The target is a transposase-like zinc-binding domain-containing protein from an uncultured Sneathia species, possibly just one domain of it, and the binder is a 90-residue minibinder.

Target sequence: MEEKAIDKYLALNKEDQKSIYDNMLEEYVKKVRVCFFCKSRKIKKNGKQYNIQRFICLKCSKTFAVSTLPPQNKLKKYISLYIKEYDIKKISDILNVSPKQQFQWRTKFIDEINKIYEN

Starting binder sequence: NSEEEMFEELLKEIVKNPELREALKKLVKLVEKGKKEVQAMKNGYVIIIDVQENGRVILYLGKGRIMLQKRFKNKEEALKYAEEALKEYQ

Here is the predicted structure of the unmutated complex.
């Protein structure tokens, strides 16, 4: 199952591989781009402090830092390490990404691959 | 083998191992006490019980690079499933 998914991904052209990454990133950003305190999606940029983007929640008026949003390159690096079949612990150590986040990204990665092959 | 069969086999492997069995028992107790997300990592294995806001539960099992999961409609069914596996190897 997992082995076949990696083979399926590697057989795709570059445009399809990029589409999978873009869809994973889009879904992930939607899940995490919420107010840290009240979970409202009504947030906007509120300047930078020490070169870190801050946000303000329009519902509760509290502010928070971009650090609640993961860097985009961690997802790209995760896919790279996953297709090389690194174990969960090693990926956690390299990327500082929780096992639960890895399970979630793996699930979405496989789902996106399967969607392409269903057509 | 289906992914469900692989999950069952990994769960059996976990409950047969005393250290992993005890880890699973502790996670079950924490969820019974109201914890929403609990995990253990031991000897290259990962066990996660994740009680979601909608009341559904996901049991994640990892071994090395292998990642498997099983979904349950509520906490009662997830804990019952885990406790039945634990009972076989007490």
């Amino acid at each position: 199952m997992e082995e076949k998914a990696i083979d399926k991904y590697l057989a795709l052209n570059k445009e399809d591989q990029k589409s999978i990454y873009d869809n994973m990133l889009e879904e992930y950003v939607k899940k995490v781009r919420v107010c840290f305190f009240c979970k409202s999606r009504k947030i906007k940029k509120n300047g930078k402090q020490y070169n870190i983007q801050r946000f303000i929640c329009l519902k509760c008026s509290k502010t928070f830092a971009v650090s609640t949003l993961p860097p985009q390159n961690k997802l790209k690096k995760y896919i790279s390490l996953y297709i090389k079949e690194y174990d969960i612990k090693k990926i956690s150590d390299i990327l500082n990404v929780s096992p639960k986040q890895q399970f979630q990204w793996r699930t979405k990665f496989i789902d996106e691959i399967n969607k392409i092959y269903e057509n | 083998n289906s992914e469900e069969e692989m999950f069952e086999e990994l769960l059996k492997e976990i409950v047969k191992n005393p250290e992993l069995r005890e880890a699973l028992k502790k996670l079950v107790k924490l969820v019974e006490k109201g914890k929403k997300e609990v995990q253990a990592m031991k000897n290259g294995y990962v066990i996660i019980i994740d009680v979601q806001e909608n009341g559904r539960v996901i049991l994640y099992l990892g071994k090395g690079r292998i990642m498997l999961q099983k979904r349950f409609k509520n906490k009662e069914e997830a804990l019952k499933y885990a406790e039945e596996a634990l009972k076989e190897y007490q």

Every structure and every effect on binding here is computed, a judgment of a predicted interface with no measurement behind it.

The starting design lays four strands against a mostly helical patch of the target. Binder V46, I48, Y60 and M67 cover a nonpolar surface formed by target I88, P99 and F103, while binder E37 and D50 form salt bridges with target K100. A binder loop holding G64 and R65 runs alongside target residues E85 to I88. At the edges, binder M41 meets target K89 and binder Q69 hydrogen-bonds to target T107. Each mutant carries one substitution in the binder and is compared with the template, the best design up to that point.

Problem. Binder E37, on the first strand, rests against target K100 in a salt bridge. True or false: relative to the template, E37K is predicted to favor binding.

Solution. False; it is predicted to disfavor binding, and the mutant cannot be placed confidently on the target. The likely cause is that an attraction to K100 becomes a repulsion between lysines. E37 stays.

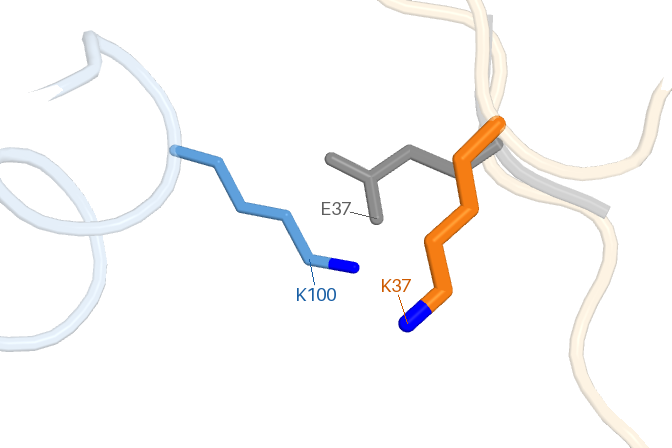
E37K beside target K100, with the old side chain in gray, the new one in orange and target residues in blue. The close-ups each come from a single predicted structure, whose polar contacts are dashed; the text goes by what most predictions agree on, which may be fewer bonds.

Problem. Binder R65, in the loop, touches target E85 and D87 and forms a salt bridge with E85. Say plainly whether R65H helps or harms predicted binding.

Solution. It helps. H65 still lies against E85 and gains a backbone hydrogen bond to D87, while binder M67 now reaches target Y82. The shorter side chain may let the loop settle better, outweighing the lost salt bridge. This mutant becomes the template.

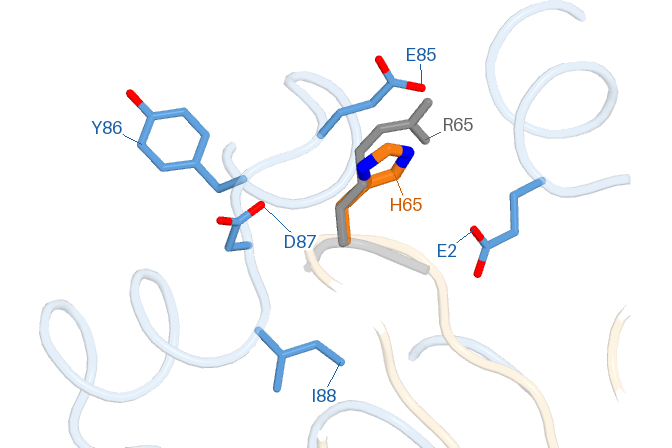
R65H with target E2, E85, Y86, D87 and I88.

Problem. Binder K63, on the third strand just before the loop, only grazes target I88. Does K63G strengthen or weaken the modelled complex?

Solution. It weakens it greatly, and no reliable pose emerges. So faint a contact does not explain the loss. Glycine may loosen the strand and the neighboring loop, whose backbone bonds to the target. K63 is kept.

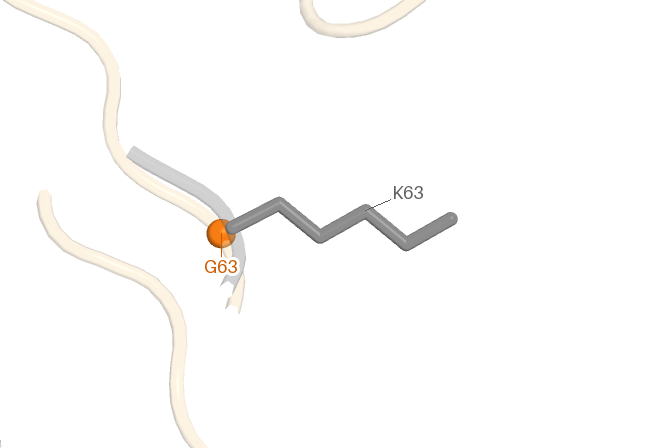
K63G, with no target residue near enough to be drawn.

Problem. Binder M67, on the fourth strand, nestles among target Y82, I88, Q102, F103 and R106, with backbone hydrogen bonds to target E2 and R106. How does M67K look for predicted binding?

Solution. Very poor; predicted binding deteriorates sharply and the binder's placement becomes uncertain. Lysine probably suffers from bringing a positive charge into a largely nonpolar pocket next to R106. The substitution is dropped.

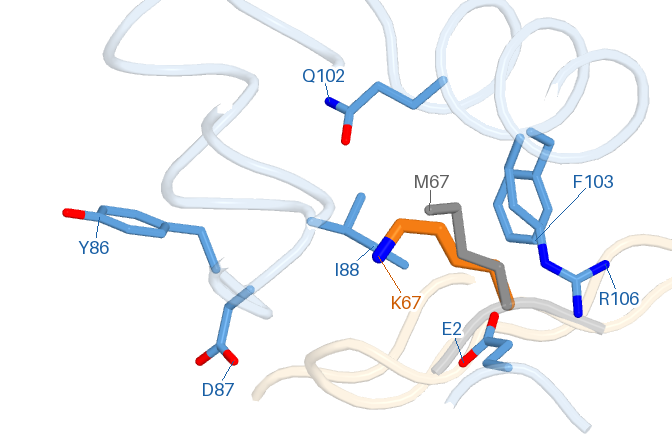
M67K laid onto the earlier design's pose, with target E2, Y86, D87, I88, Q102, F103 and R106.

Problem. Binder E3, in the first helix, forms a salt bridge with target R106 in the template. Is E3K expected to weaken or strengthen binding?

Solution. It is expected to weaken it. K3 makes no lasting contact with the target, presumably because a lysine is repelled by the arginine that attracted the glutamate. E3 remains.

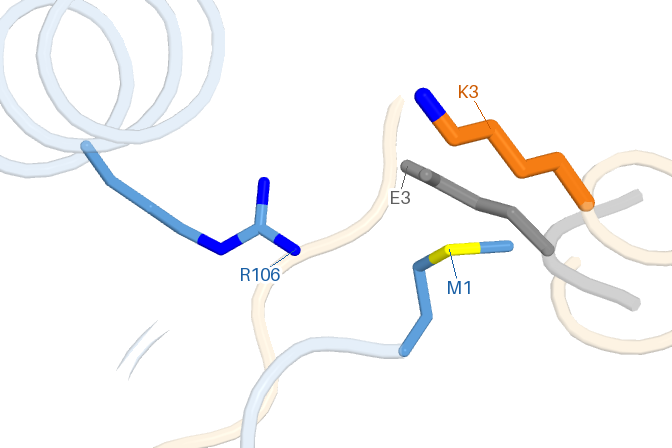
E3K with target M1 and R106.

Problem. Binder Q39, on the first strand, brushes target P99. Rate Q39F for its effect on predicted binding.

Solution. Very harmful, most likely, and the prediction settles on no trustworthy pose. Aromatic rings often stack well on proline, but this spot may lack room for one, or may need a polar side chain. The template is unchanged.

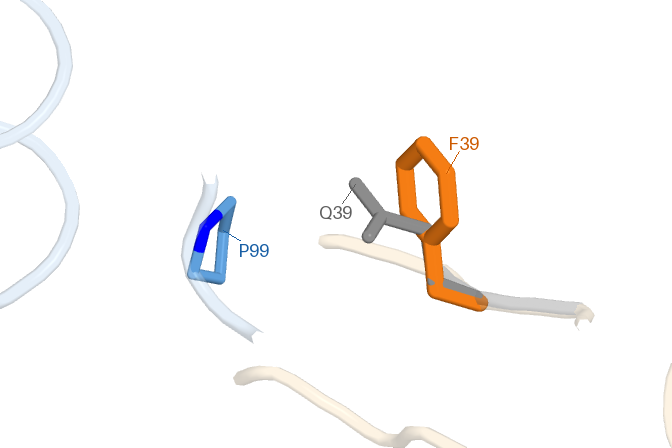
Q39F laid onto the earlier design's pose, with target P99.

Problem. Q39W puts tryptophan in place of the same binder glutamine at the edge of target P99. True or false: relative to the template, it is predicted to favor binding.

Solution. False; it is predicted to disfavor binding strongly, again without a dependable pose. Both aromatic mutants are consistent with a position that suits a slim, flexible, polar residue. Q39 stays.

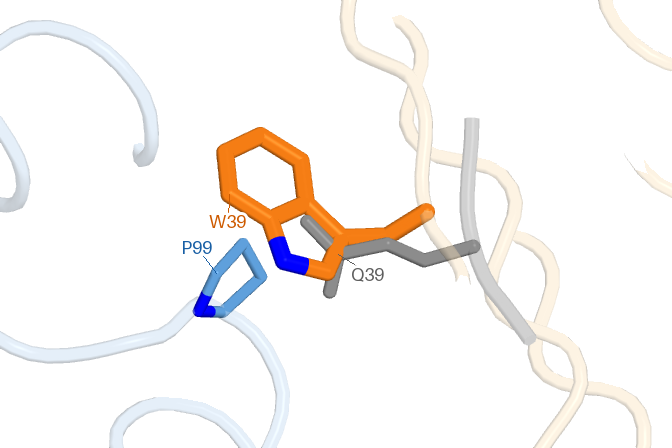
Q39W next to target P99.

Problem. Binder M41, farther along the first strand, leans on target K89 and P99. Say plainly whether M41I helps or harms predicted binding.

Solution. Neither, really. The shorter, branched I41 only skims K89 and P99, which suggests that close packing here contributes little. The template keeps M41.

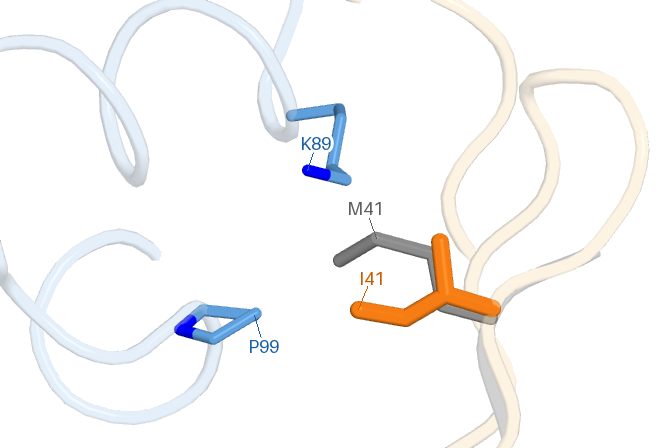
M41I with target K89 and P99.

Problem. Binder M67 occupies the pocket lined by target Y82, I88, Q102, F103 and R106. Does M67W strengthen or weaken the modelled complex?

Solution. It weakens it severely, leaving the docking in doubt. Tryptophan is nonpolar enough for such a pocket, so its broad, rigid double ring is probably the wrong shape. It is not carried forward.

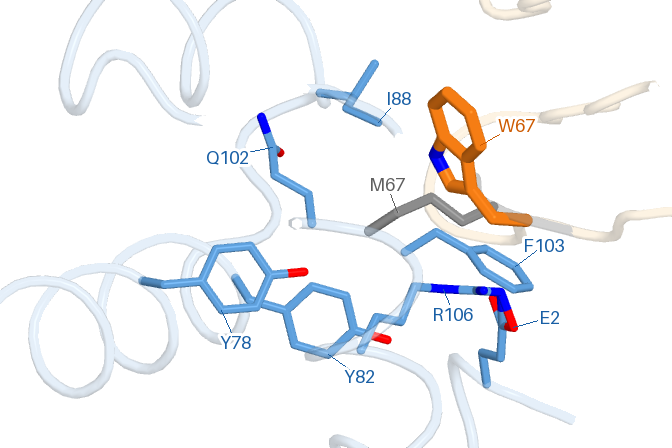
M67W among target E2, Y78, Y82, I88, Q102, F103 and R106.

Problem. M67Y places tyrosine at the same binder position, where methionine touches target Y82, I88, Q102, F103 and R106. How does it look for predicted binding?

Solution. Promising: predicted binding improves. Y67 keeps all that packing and the backbone hydrogen bond to target E2, loses the one to R106, and adds a hydrogen bond to target Y78. A single ring seems to fit where tryptophan's does not, with a hydroxyl that can reach a polar partner. The template now carries R65H and M67Y.

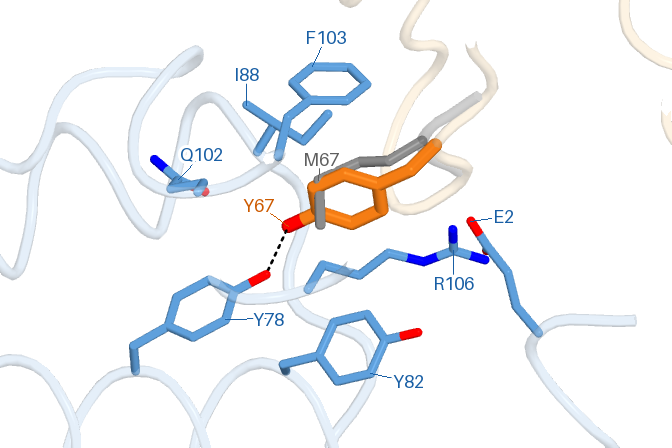
M67Y among target E2, Y78, Y82, I88, Q102, F103 and R106.

Problem. Binder Y81, in the third helix, has no consistent contact with the target. Is Y81F expected to weaken or strengthen binding?

Solution. Neither; predicted binding is steady. F81 also stays clear of the target, so the missing hydroxyl apparently costs the interface nothing. Y81 is retained.

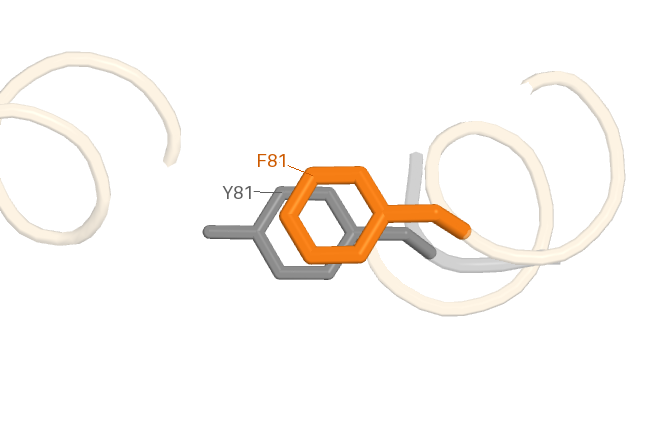
Y81F, with no target residue within drawing range.

Problem. Binder G64, in the loop, makes a backbone-to-backbone hydrogen bond with target I88. Rate G64H for its effect on predicted binding.

Solution. Beneficial, most likely. H64 preserves the bond to I88 while lying against target D87 and hydrogen-bonding to it. Binder H65 gives up its backbone bond to D87, and binder Q39 settles against target P99. The gain plausibly comes from offering the aspartate a polar side chain where glycine has none. G64H joins the template.

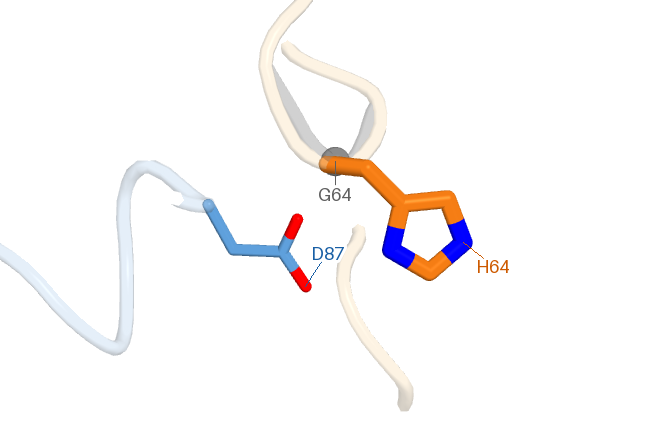
G64H beside target D87.

Problem. Binder Y81 still makes no regular contact with the target in the template containing H64. True or false: in this background, Y81F is predicted to favor binding.

Solution. False; predicted binding is essentially unaffected. F81 again finds no partner on the target, as suits a position outside the interface. The template stays as it is.

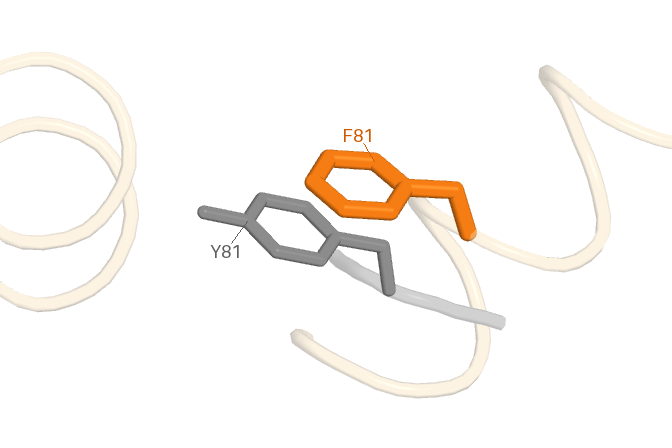
Y81F in the template containing H64, with no target residue close enough to show.

Problem. Binder Y60, on the third strand, sits against target F103. Say plainly whether Y60L helps or harms predicted binding.

Solution. It harms it badly, and the mutant has no convincing pose. Leucine is hydrophobic but lacks tyrosine's ring, reach and hydroxyl, and this mutant alone cannot show which matters. Y60 is kept.

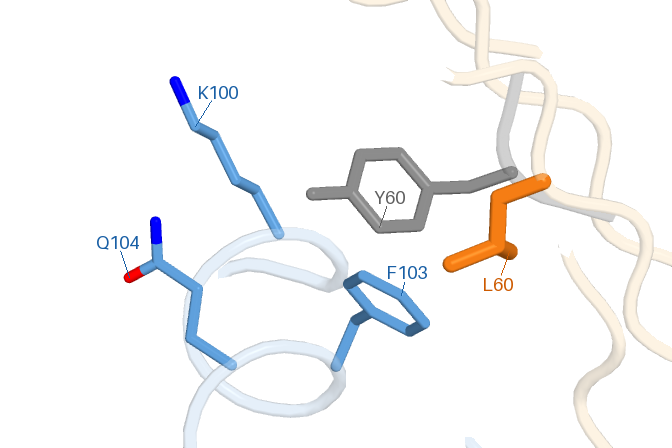
Y60L with target K100, F103 and Q104.

Problem. Y60F removes only the hydroxyl from the binder tyrosine that touches target F103. Does it strengthen or weaken the modelled complex?

Solution. It weakens it greatly, even though F60 still presses against F103. The contacts do not account for this. Since leucine and phenylalanine both lack the hydroxyl, that group appears important, although no target partner for it is evident. Y60 stays.

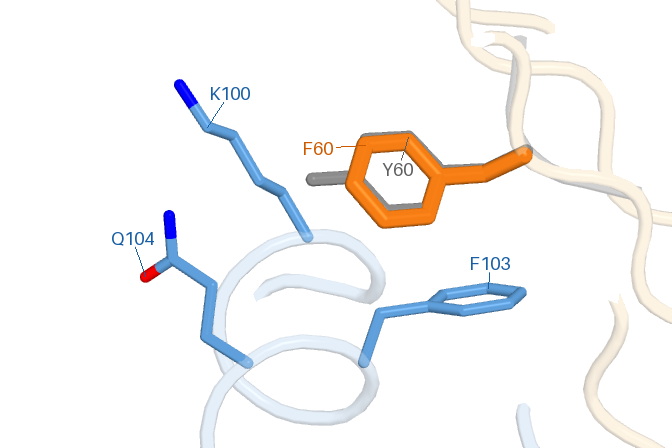
Y60F with target K100, F103 and Q104.

Problem. Binder Y67 hydrogen-bonds to target Y78 and fits among target Y82, I88, Q102, F103 and R106. How does Y67L look for predicted binding?

Solution. Very poor; predicted binding falls steeply and the pose is no longer secure. Leucine cannot bond to Y78 and probably fails to span the pocket as methionine and tyrosine do. With the lysine and tryptophan results, this points to a need for a long, uncharged side chain of limited width. Y67 remains.

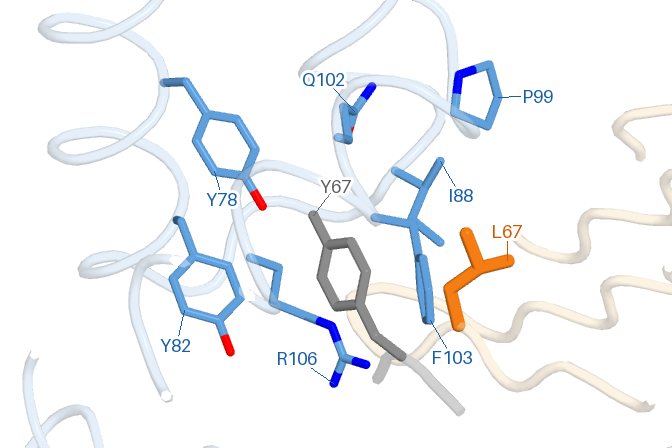
Y67L among target Y78, Y82, I88, P99, Q102, F103 and R106.

The best design overall combines G64H, R65H and M67Y. Its predicted binding is far better than that of the starting design, and its interface is modelled with confidence.

Final binder sequence: NSEEEMFEELLKEIVKNPELREALKKLVKLVEKGKKEVQAMKNGYVIIIDVQENGRVILYLGKHHIYLQKRFKNKEEALKYAEEALKEYQ

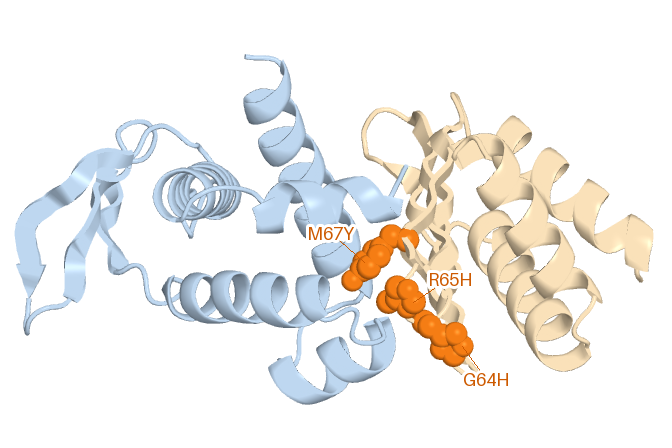
The whole final complex, with the target in pale blue, the binder in pale orange and the side chains that differ from the start as orange spheres.

On this target, the predictions favor a nonpolar core with well-matched polar groups around it. Binder V46 and I48 cover target I88, P99 and F103, though neither is varied here. Tyrosine is preferred at binder position 67, where it fills the pocket and bonds to target Y78, and at position 60 against target F103, where even phenylalanine is a poor stand-in. Histidines at binder positions 64 and 65 suit target D87 and E85, with the backbone bond to target I88 intact. Acidic side chains suit the basic rim: binder E37 and the untested D50 face target K100, and binder E3 pairs with target R106 in the template where it is tested.

The predictions argue against lysine at binder positions 3 and 37, large aromatics at 39, glycine at 63, loss of the tyrosine at 60, and lysine, tryptophan or leucine at 67. Isoleucine at 41 and phenylalanine at 81 are tolerated but bring no predicted gain.